# Fitting a nanobody to a DUF5615 domain-containing protein

The site on this DUF5615 domain-containing protein poses a mixed chemical problem. A helix displays nonpolar side chains, while nearby strands and loops carry both acidic and basic groups. A binder has to cover the greasy surface while accommodating the charges around it. All structures and binding outcomes here come from computation, and none is measured at the bench.

Target sequence: MKILLDENLPKKLKADFGTEHEVKTVRDMGWLGKKNGEILGLIVFNGFDYFVTIDKNLRFQQNLDRIELKIFLLLAKNNRRETLQVLVEKIKERIQEGNLQKLNEIS

Starting nanobody: QVQLVESGGGLVQAGGSLRLSCAASGYISSIESLGWYRQAPGKERELVAGINLVRNRIYYADSVKGRFTISRDNAKNTVYLQMNSLKPEDTAVYYCAAKLRGDDFFTYWGQGTQVTVSS

Structure prediction before any mutation:
């Protein structure tokens, strides 16, 4: 599965997904500074299956149901790797279970 | 090997239209995506429109949505960019590009065609 991490997530979080997934960041793809609507278009166009973000504004993004993408919104008190590692394990479990909505809040 | 040849650039007044063409040849069955990039003087190349042949998806940059349309003719292995309502800020060299299956980035490029929009 191909996963994109938002630019505000720690780069070292990529390793926490293990070797089963291909993980890229917004920085890896050269998409820094693009707005949410444009990023989502690029994610779908480039064939990513999942997008992982802490940006709660995605709750208000229109037309998520019209795109072929599953989003994980991390609900954490901070964006430190130690805090987010626990949530990454939950993401991996949710992907394996296969019971996903378009927007999946992880806490 | 993939080869890409652009045509259709030129000088046009603001508000005008141009249609760019990109003919692809070589190992075209390996292409996942075709796209149009542009590069203005002193700026980085940006993807303005793309078509993913495997996923049947089209992308437009926000700056061109509603004005530019990407299309293809499979019989001729040609991709088009219809550019309407052109603005001076659309002035750039436009490049056709191809991304192969399994690659992260566009790695095949045409020579580019100049588009100049005068006010």
């Amino acid at each position: 599965m191909k996963i994109l991490l938002d630019e505000n997530l720690p780069k070292k979080l990529k390793a926490d997904f293990g070797t089963e997934h291909e993980v890229k960041t917004v920085r890896d793809m050269g998409w820094l500074g693009k707005k949410n609507g444009e990023i989502l278009g690029l994610i779908v166009f480039n064939g990513f299956d999942y997008f992982v973000t802490i940006d709660k504004n995605l709750r208000f993004q229109q037309n998520l149901d019209r795109i072929e993408l599953k989003i994980f919104l991390l609900l954490a008190k901070n964006n430190r790797r130690e805090t987010l590692q626990v949530l990454v394990e939950k993401i991996k479990e949710r992907i394996q279970e296969g019971n996903l909505q378009k927007l999946n809040e992880i806490s | 090997q993939v080869q890409l040849v652009e045509s259709g650039g030129g000088l046009v007044q603001a508000g005008g239209s141009l249609r760019l063409s990109c003919a692809a040849s070589g190992y075209i069955s390996s292409i996942e995506s075709l796209g149009w990039y542009r590069q203005a003087p002193g700026k980085e190349r940006e993807l303005v429109a793309g078509i993913n042949l495997v996923r049947n998806r089209i992308y437009y940059a926000d700056s061109v949505k509603g004005r530019f349309t990407i299309s293809r003719d499979n019989a001729k292995n040609t991709v088009y960019l219809q550019m309407n309502s052109l603005k001076p800020e659309d002035t750039a060299v436009y490049y056709c590009a191809a991304k192969l299956r399994g690659d992260d980035f566009f790695t095949y490029w045409g020579q580019g065609t100049q588009v100049t929009v005068s006010s």

Numbering runs sequentially along each chain and follows no antibody scheme. At the start, binder S33, N52, Y59 and F106 gather around target F45, with binder R55, R57, K99, D104 and F105 reaching the surrounding surface. Each variant is built from, and compared with, the best design so far, called the baseline.

## D104I

Carrying D104I, the binder is predicted to bind worse than the baseline. The CDR3 aspartate forms salt bridges with target K2 and K24, although it also lies near the like charge of target E22. Isoleucine cannot pair with either lysine, which probably explains the loss, but the variant has no reliable pose to inspect. D104 stays.

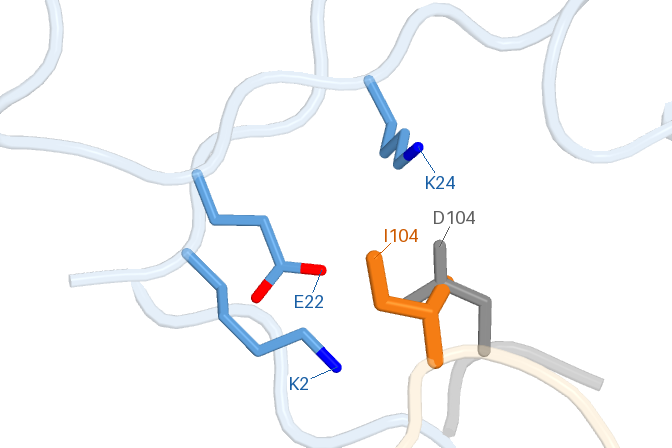
D104I is shown with the old side chain in gray, the new one in orange, and target K2, E22 and K24 in blue. These views use one predicted model apiece and draw its polar contacts as dashes; some don't hold up in repeat predictions, and the text doesn't count them.

## Y59M

Binding-wise, the Y59M variant is predicted to be impaired. In CDR2, the tyrosine hydrogen-bonds to target E38 and lies along E38, G41, L42 and F45 of the target helix. Methionine is nonpolar but has neither the flat ring nor the hydroxyl, and it may fit this surface less well. Its placement is uncertain, and the change is dropped.

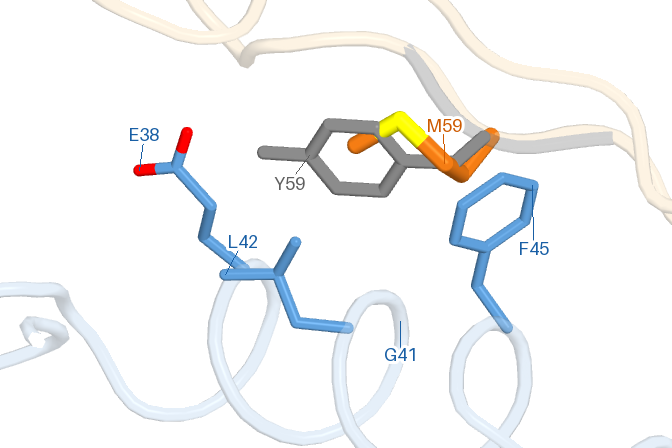
Y59M is laid onto the earlier pose beside target E38, G41, L42 and F45.

## N52W and Y59I

With N52W and Y59I, the binder is expected to bind far less avidly. Binder N52, in CDR2, rests against target F45 and hydrogen-bonds to its backbone, while binder Y59 covers the adjoining helix. A bulky tryptophan could crowd that spot, and isoleucine gives up the tyrosine's hydrogen bond. No dependable pose emerges, and the two effects cannot be separated. Neither change is kept.

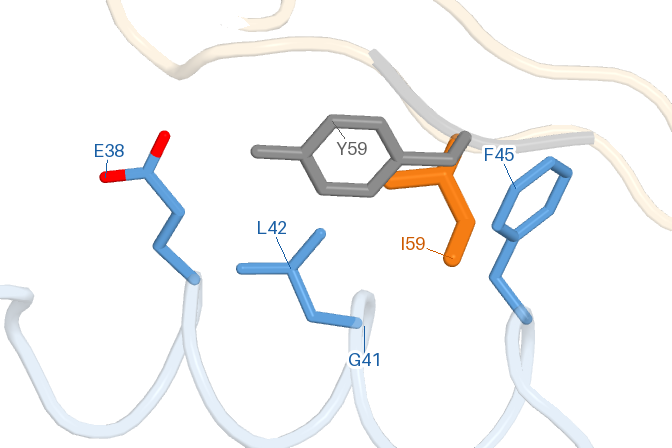
Y59I is overlaid on the earlier pose with target E38, G41, L42 and F45.

## L53I

Computationally, the binder carrying L53I binds much more favorably than the baseline. Neither leucine nor isoleucine at this CDR2 position keeps a steady contact with the target, yet the pose shifts. Binder E32 now meets target N46, binder S33 hydrogen-bonds to the backbone of target F45, and framework L47 settles against that same phenylalanine. Binder N52 stops leaning on target F45, and binder Y59 leaves target E38.

The benefit seems indirect: isoleucine branches closer to the backbone and may alter how the loop sits. L53I enters the baseline.

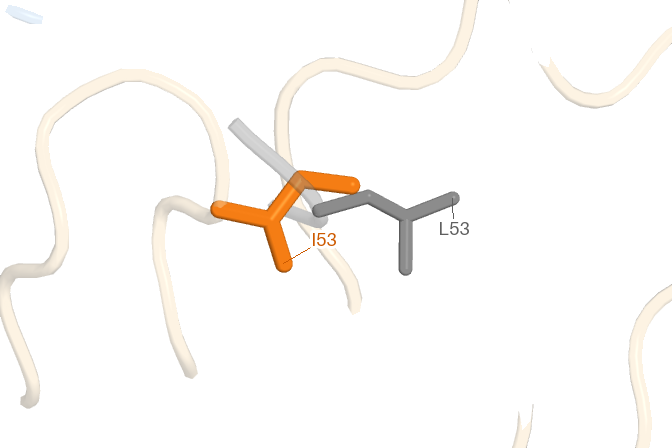
L53I is shown with no target residue near enough to draw.

## Y59V

As for Y59V, the binder ends up with far worse predicted binding. In the shifted pose, the tyrosine hydrogen-bonds to the backbone of target G37 and spreads over target G37, L40, G41, V44, F45 and I67. Valine is probably too short to replace that coverage in this setting, and the variant cannot be placed with confidence. The baseline stands.

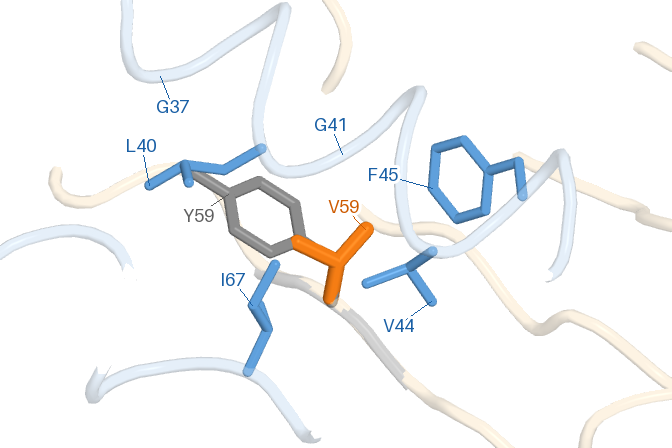
Y59V is laid onto the earlier pose among target G37, L40, G41, V44, F45 and I67.

## R57H

Carrying R57H, the binder is modelled to bind worse than the baseline. The CDR2 arginine lies against target E68 and forms a salt bridge with it. Histidine keeps the contact but loses the bridge, as expected of a shorter, mostly neutral side chain. This suggests that charge pairing matters here beyond simple contact, and R57 stays.

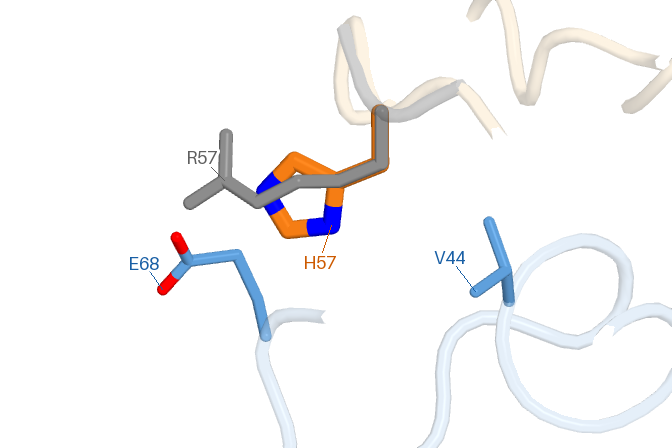
R57H is shown beside target V44 and E68.

## R57K and Y59Q

In predicted binding, the variant with R57K and Y59Q is severely impaired. Lysine retains a positive charge, though it may not meet target E68 as arginine does. Glutamine puts a flexible polar group where the tyrosine ring covers a largely nonpolar stretch of the target. Either could contribute, and there is no trustworthy pose to help decide. Both are discarded.

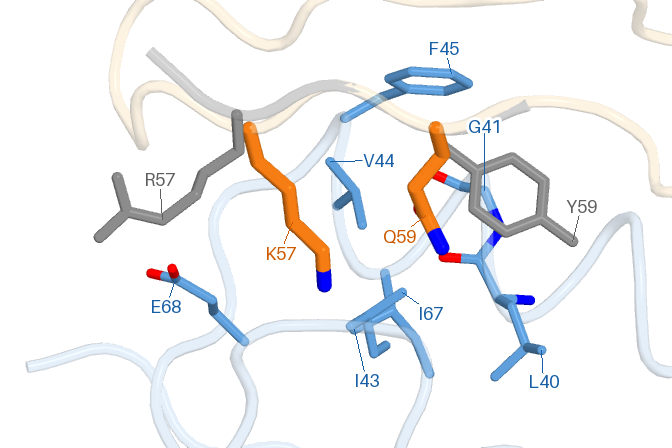
Y59Q and R57K are overlaid on the earlier pose near target L40, G41, V44, F45, I67 and E68.

## S33D and Y59R

With S33D and Y59R, the binder is expected to hold the target far more weakly. The small CDR1 serine sits against target F45 and hydrogen-bonds to its backbone, and binder Y59 touches the same residue. Both changes bring charge to this nonpolar patch, where shedding water would probably be costly. The pose is unresolved and neither change is isolated, so this remains an inference. The baseline is unchanged.

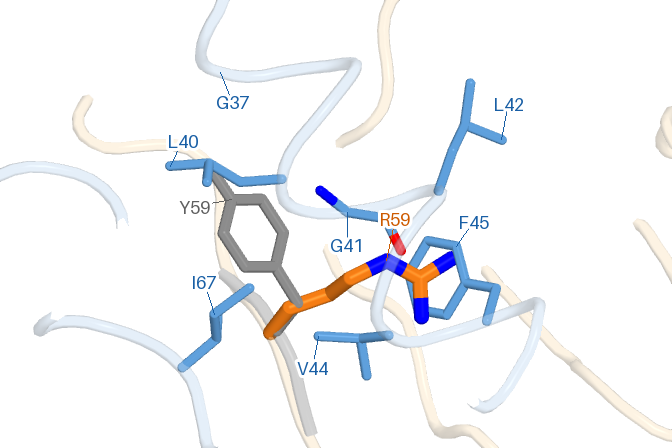
Y59R is laid onto the earlier pose beside target G37, L40, G41, L42, V44, F45 and I67.

## Y59V and F106K

Computationally, the binder carrying Y59V and F106K binds more favorably than the baseline. V59 covers only target G41 and V44, and CDR3 position 106 gives up its contact with target F45 without finding a steady new partner. The pose shifts and draws in the framework: binder Y37 meets target L42 and F45, and binder E44 forms a salt bridge with target K34. Meanwhile, binder E32 leaves target N46, binder N52 loses its hydrogen bond to target F45, and binder R57 no longer lies against target E68.

Y59V alone does much worse on this same baseline, so F106K makes the difference when valine is present. Its effect alongside tyrosine is untested. Removing both rings may let the helix settle against the framework. Both changes are carried forward.

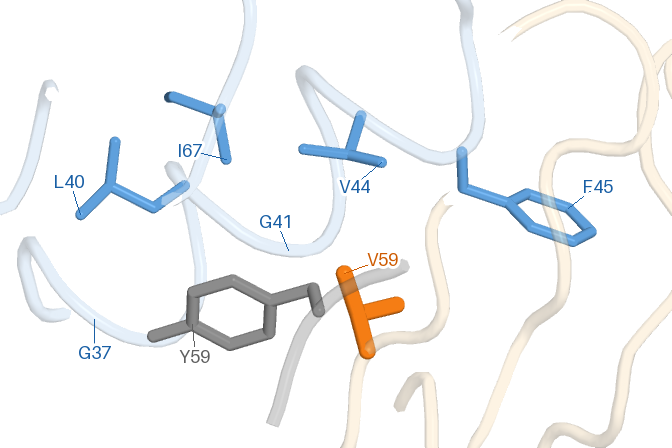
Y59V is shown with target G37, L40, G41, V44, F45 and I67.

## N56S

As for N56S, the binder is predicted to bind about as well as before. Neither asparagine nor serine at this CDR2 position has a lasting contact with the target, which is consistent with a neutral swap of small polar groups. The baseline keeps N56.

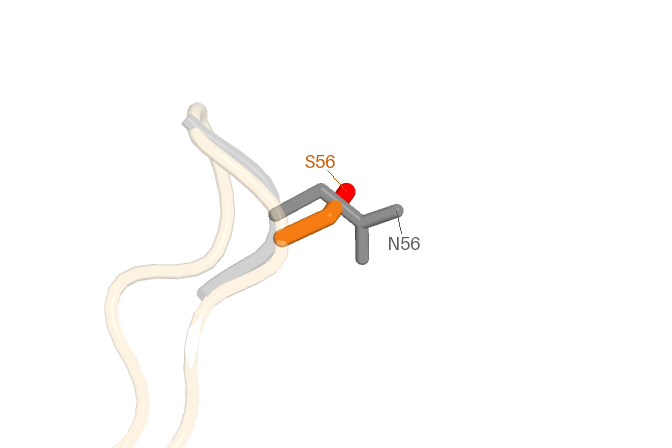
N56S is shown with no target residue within drawing range.

## K99T

Carrying K99T, the binder is predicted to bind better than the baseline. The CDR3 lysine lies against target F45 and hydrogen-bonds to target N46, whereas threonine only grazes them. Elsewhere, binder N52 moves its hydrogen bond from the backbone of target V44 back to that of F45, and binder R57 again rests on target E68. Binder A97 eases away from target F45, and binder R55 approaches the like charge of target K2.

A smaller residue at 99 may let CDR2 seat better, outweighing the direct contacts lost. K99T joins the baseline.

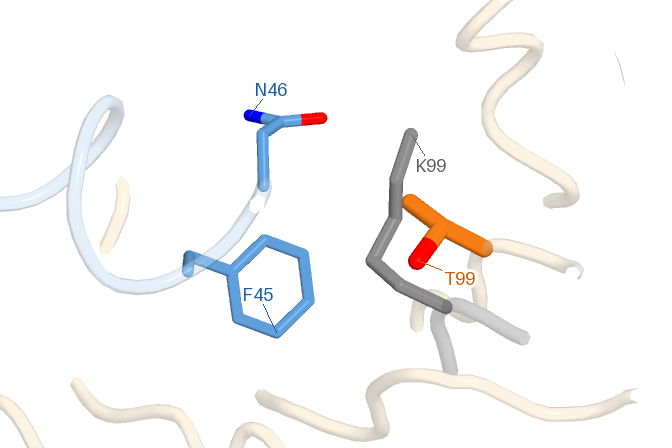
K99T is shown next to target F45 and N46.

## F105H

Binding-wise, the F105H variant is computed to be greatly impaired. The CDR3 phenylalanine nestles among target K2, E22, K24, M29 and F48, while histidine retains only M29. Lysine and glutamate have nonpolar stems, so this patch probably suits a hydrophobic ring better than its charges suggest. Binder R55 moves away from target K2, but any relief of repulsion does not compensate. F105 stays.

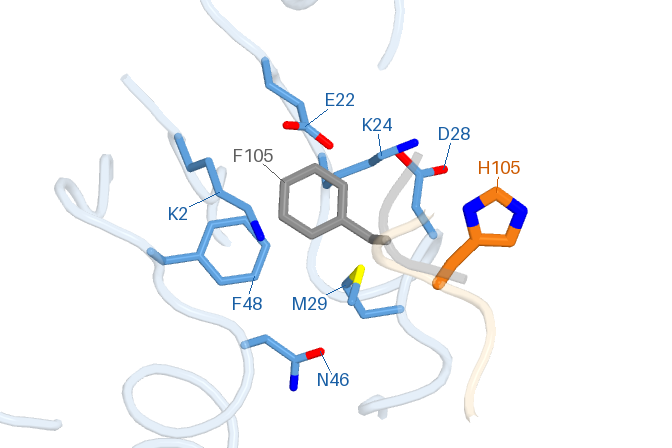
F105H is shown among target K2, E22, K24, D28, M29, N46 and F48.

## F105L

With F105L, the binder is expected to bind less avidly. Leucine reaches target K24 and M29 but loses K2, E22 and F48, and binder D104 ends up near the like charge of target E22. The milder penalty compared with histidine suggests that nonpolar character helps, while full coverage takes the broader phenyl ring. The change is not kept.

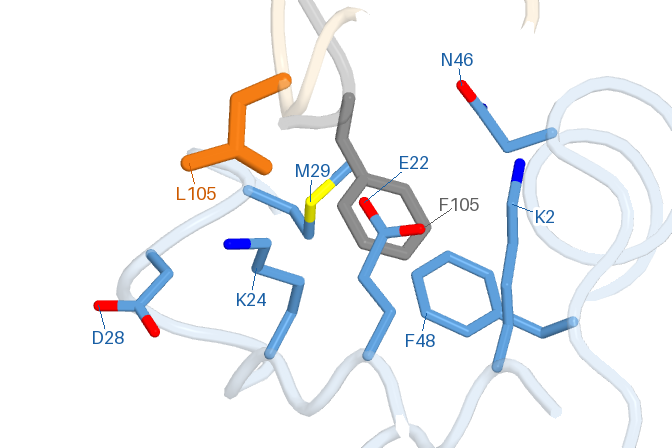
F105L is shown with target K2, E22, K24, D28, M29, N46 and F48.

## A97V and T99F

Computationally, the binder carrying A97V and T99F binds far less favorably than the baseline. Both original CDR3 residues only brush target F45, with T99 also skimming target N46. Enlarging them may crowd the helix, although no reliable pose confirms this and neither change is tested alone. Light contact need not mean there is room to fill. Both changes are dropped.

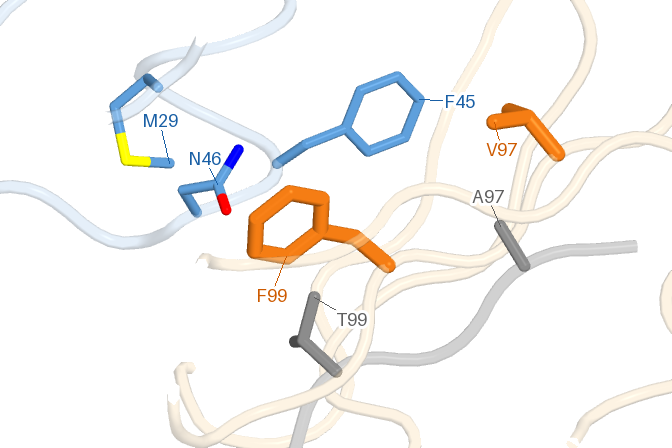
T99F and A97V are shown near target M29, F45 and N46.

## N52T and D104W

As for N52T with D104W, the binder ends up far worse in modelled binding. T52 loses the hydrogen bond to the backbone of target F45 and scarcely reaches target V44. W104 trades the salt bridge with target K24 for contact and a hydrogen bond with target E22. Binder T99 moves against target F45, but binder R55 loses its hold on target G47. The new contacts apparently cannot replace the old polar ones, though the cost cannot be assigned to either change. The baseline stands.

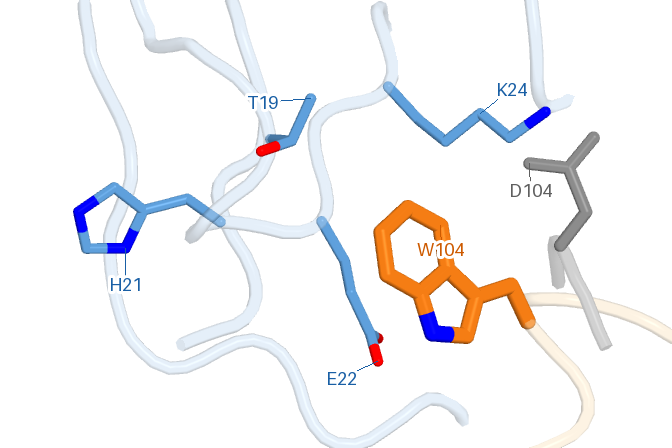
D104W is shown beside target T19, H21, E22 and K24.

## D104V

Carrying D104V, the binder is predicted to bind worse than the baseline. Valine touches target K2 and E22 but cannot form the aspartate's salt bridge with target K24. As with isoleucine earlier, nonpolar surface seems a poor exchange for charge pairing. D104 stays.

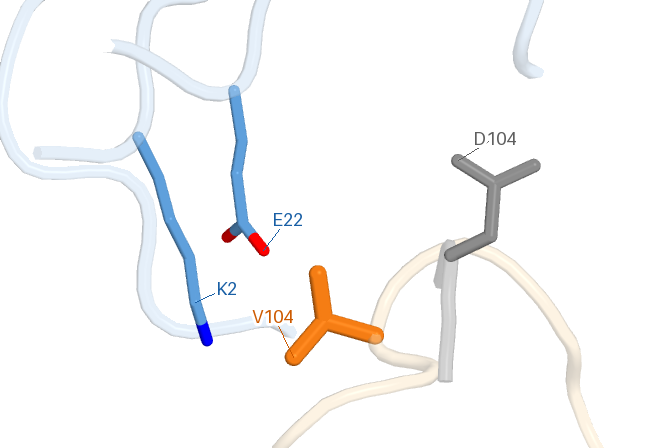
D104V is shown with target K2 and E22, with the old binder laid onto the new pose.

## G50V

In predicted binding, the G50V variant is strongly impaired. The CDR2 glycine hardly meets target F45, whereas valine presses against target G41, V44 and F45. Binder A97 and T99 also gain contacts with target F45. However, framework L47 loses that residue, framework E44 loses its salt bridge with target K34, and binder N52 switches its hydrogen bond from the backbone of target F45 to that of V44.

The added side chain may act as a wedge, making local contacts at the expense of the wider fit. G50 is retained.

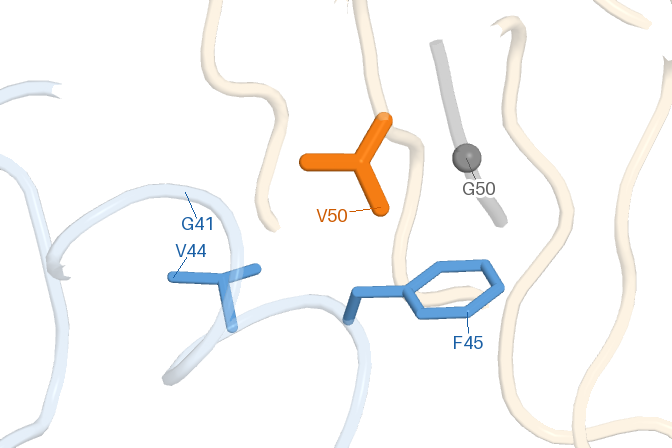
G50V is shown against target G41, V44 and F45.

## D104N

With D104N, the binder is expected to bind less avidly. Asparagine loses the salt bridge and only skims target E22 and K24, while binder N52 gains a hydrogen bond to the backbone of target V44. Because asparagine is nearly the same size and shape as aspartate, this is the clearest sign that the negative charge itself matters. The change is dropped.

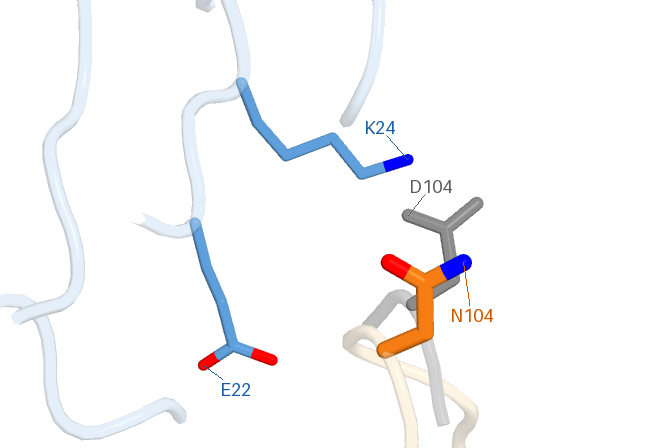
D104N is shown beside target E22 and K24.

## The resulting design

The best design carries L53I, Y59V, K99T and F106K. It is predicted to bind far better than the starting nanobody, and its interface is modelled with confidence.

Final sequence: QVQLVESGGGLVQAGGSLRLSCAASGYISSIESLGWYRQAPGKERELVAGINIVRNRIVYADSVKGRFTISRDNAKNTVYLQMNSLKPEDTAVYYCAATLRGDDFKTYWGQGTQVTVSS

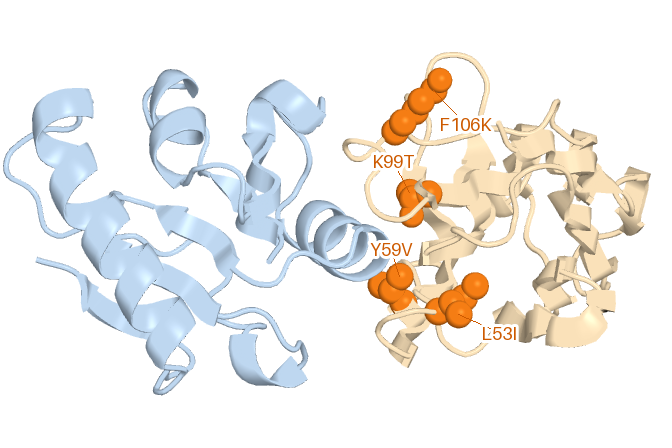
The final complex shows the target in pale blue and the binder in pale orange, with side chains that differ from the start as orange spheres.

## What this target wants from a binder

The predictions favor a close, uncrowded fit around target F45 and its helix. Binder Y37, L47 and V59 supply nonpolar surface, while the small polar S33 and N52 hydrogen-bond to the target backbone. Nearby, the favored binder residues are small: glycine at 50, alanine at 97 and threonine at 99. Isoleucine at 53 appears to help indirectly. Valine at 59 is favored only together with lysine at 106, and every variant that replaces Y59 while keeping F106 fares worse.

Around that center, the predictions favor a hydrophobic aromatic ring at binder 105, against target M29, F48 and the neighboring charged side chains. They also favor matched charges, with binder R57 facing target E68 and binder D104 facing target K24. The final model adds salt bridges from binder E32, E44 and R55 to target K2, K34 and D49 respectively, though no variant changes those binder residues.

The predictions argue against removing the charge at binder 57 or 104, putting a smaller or more polar residue at 105, and adding bulk close to target F45, even when that bulk makes new contacts.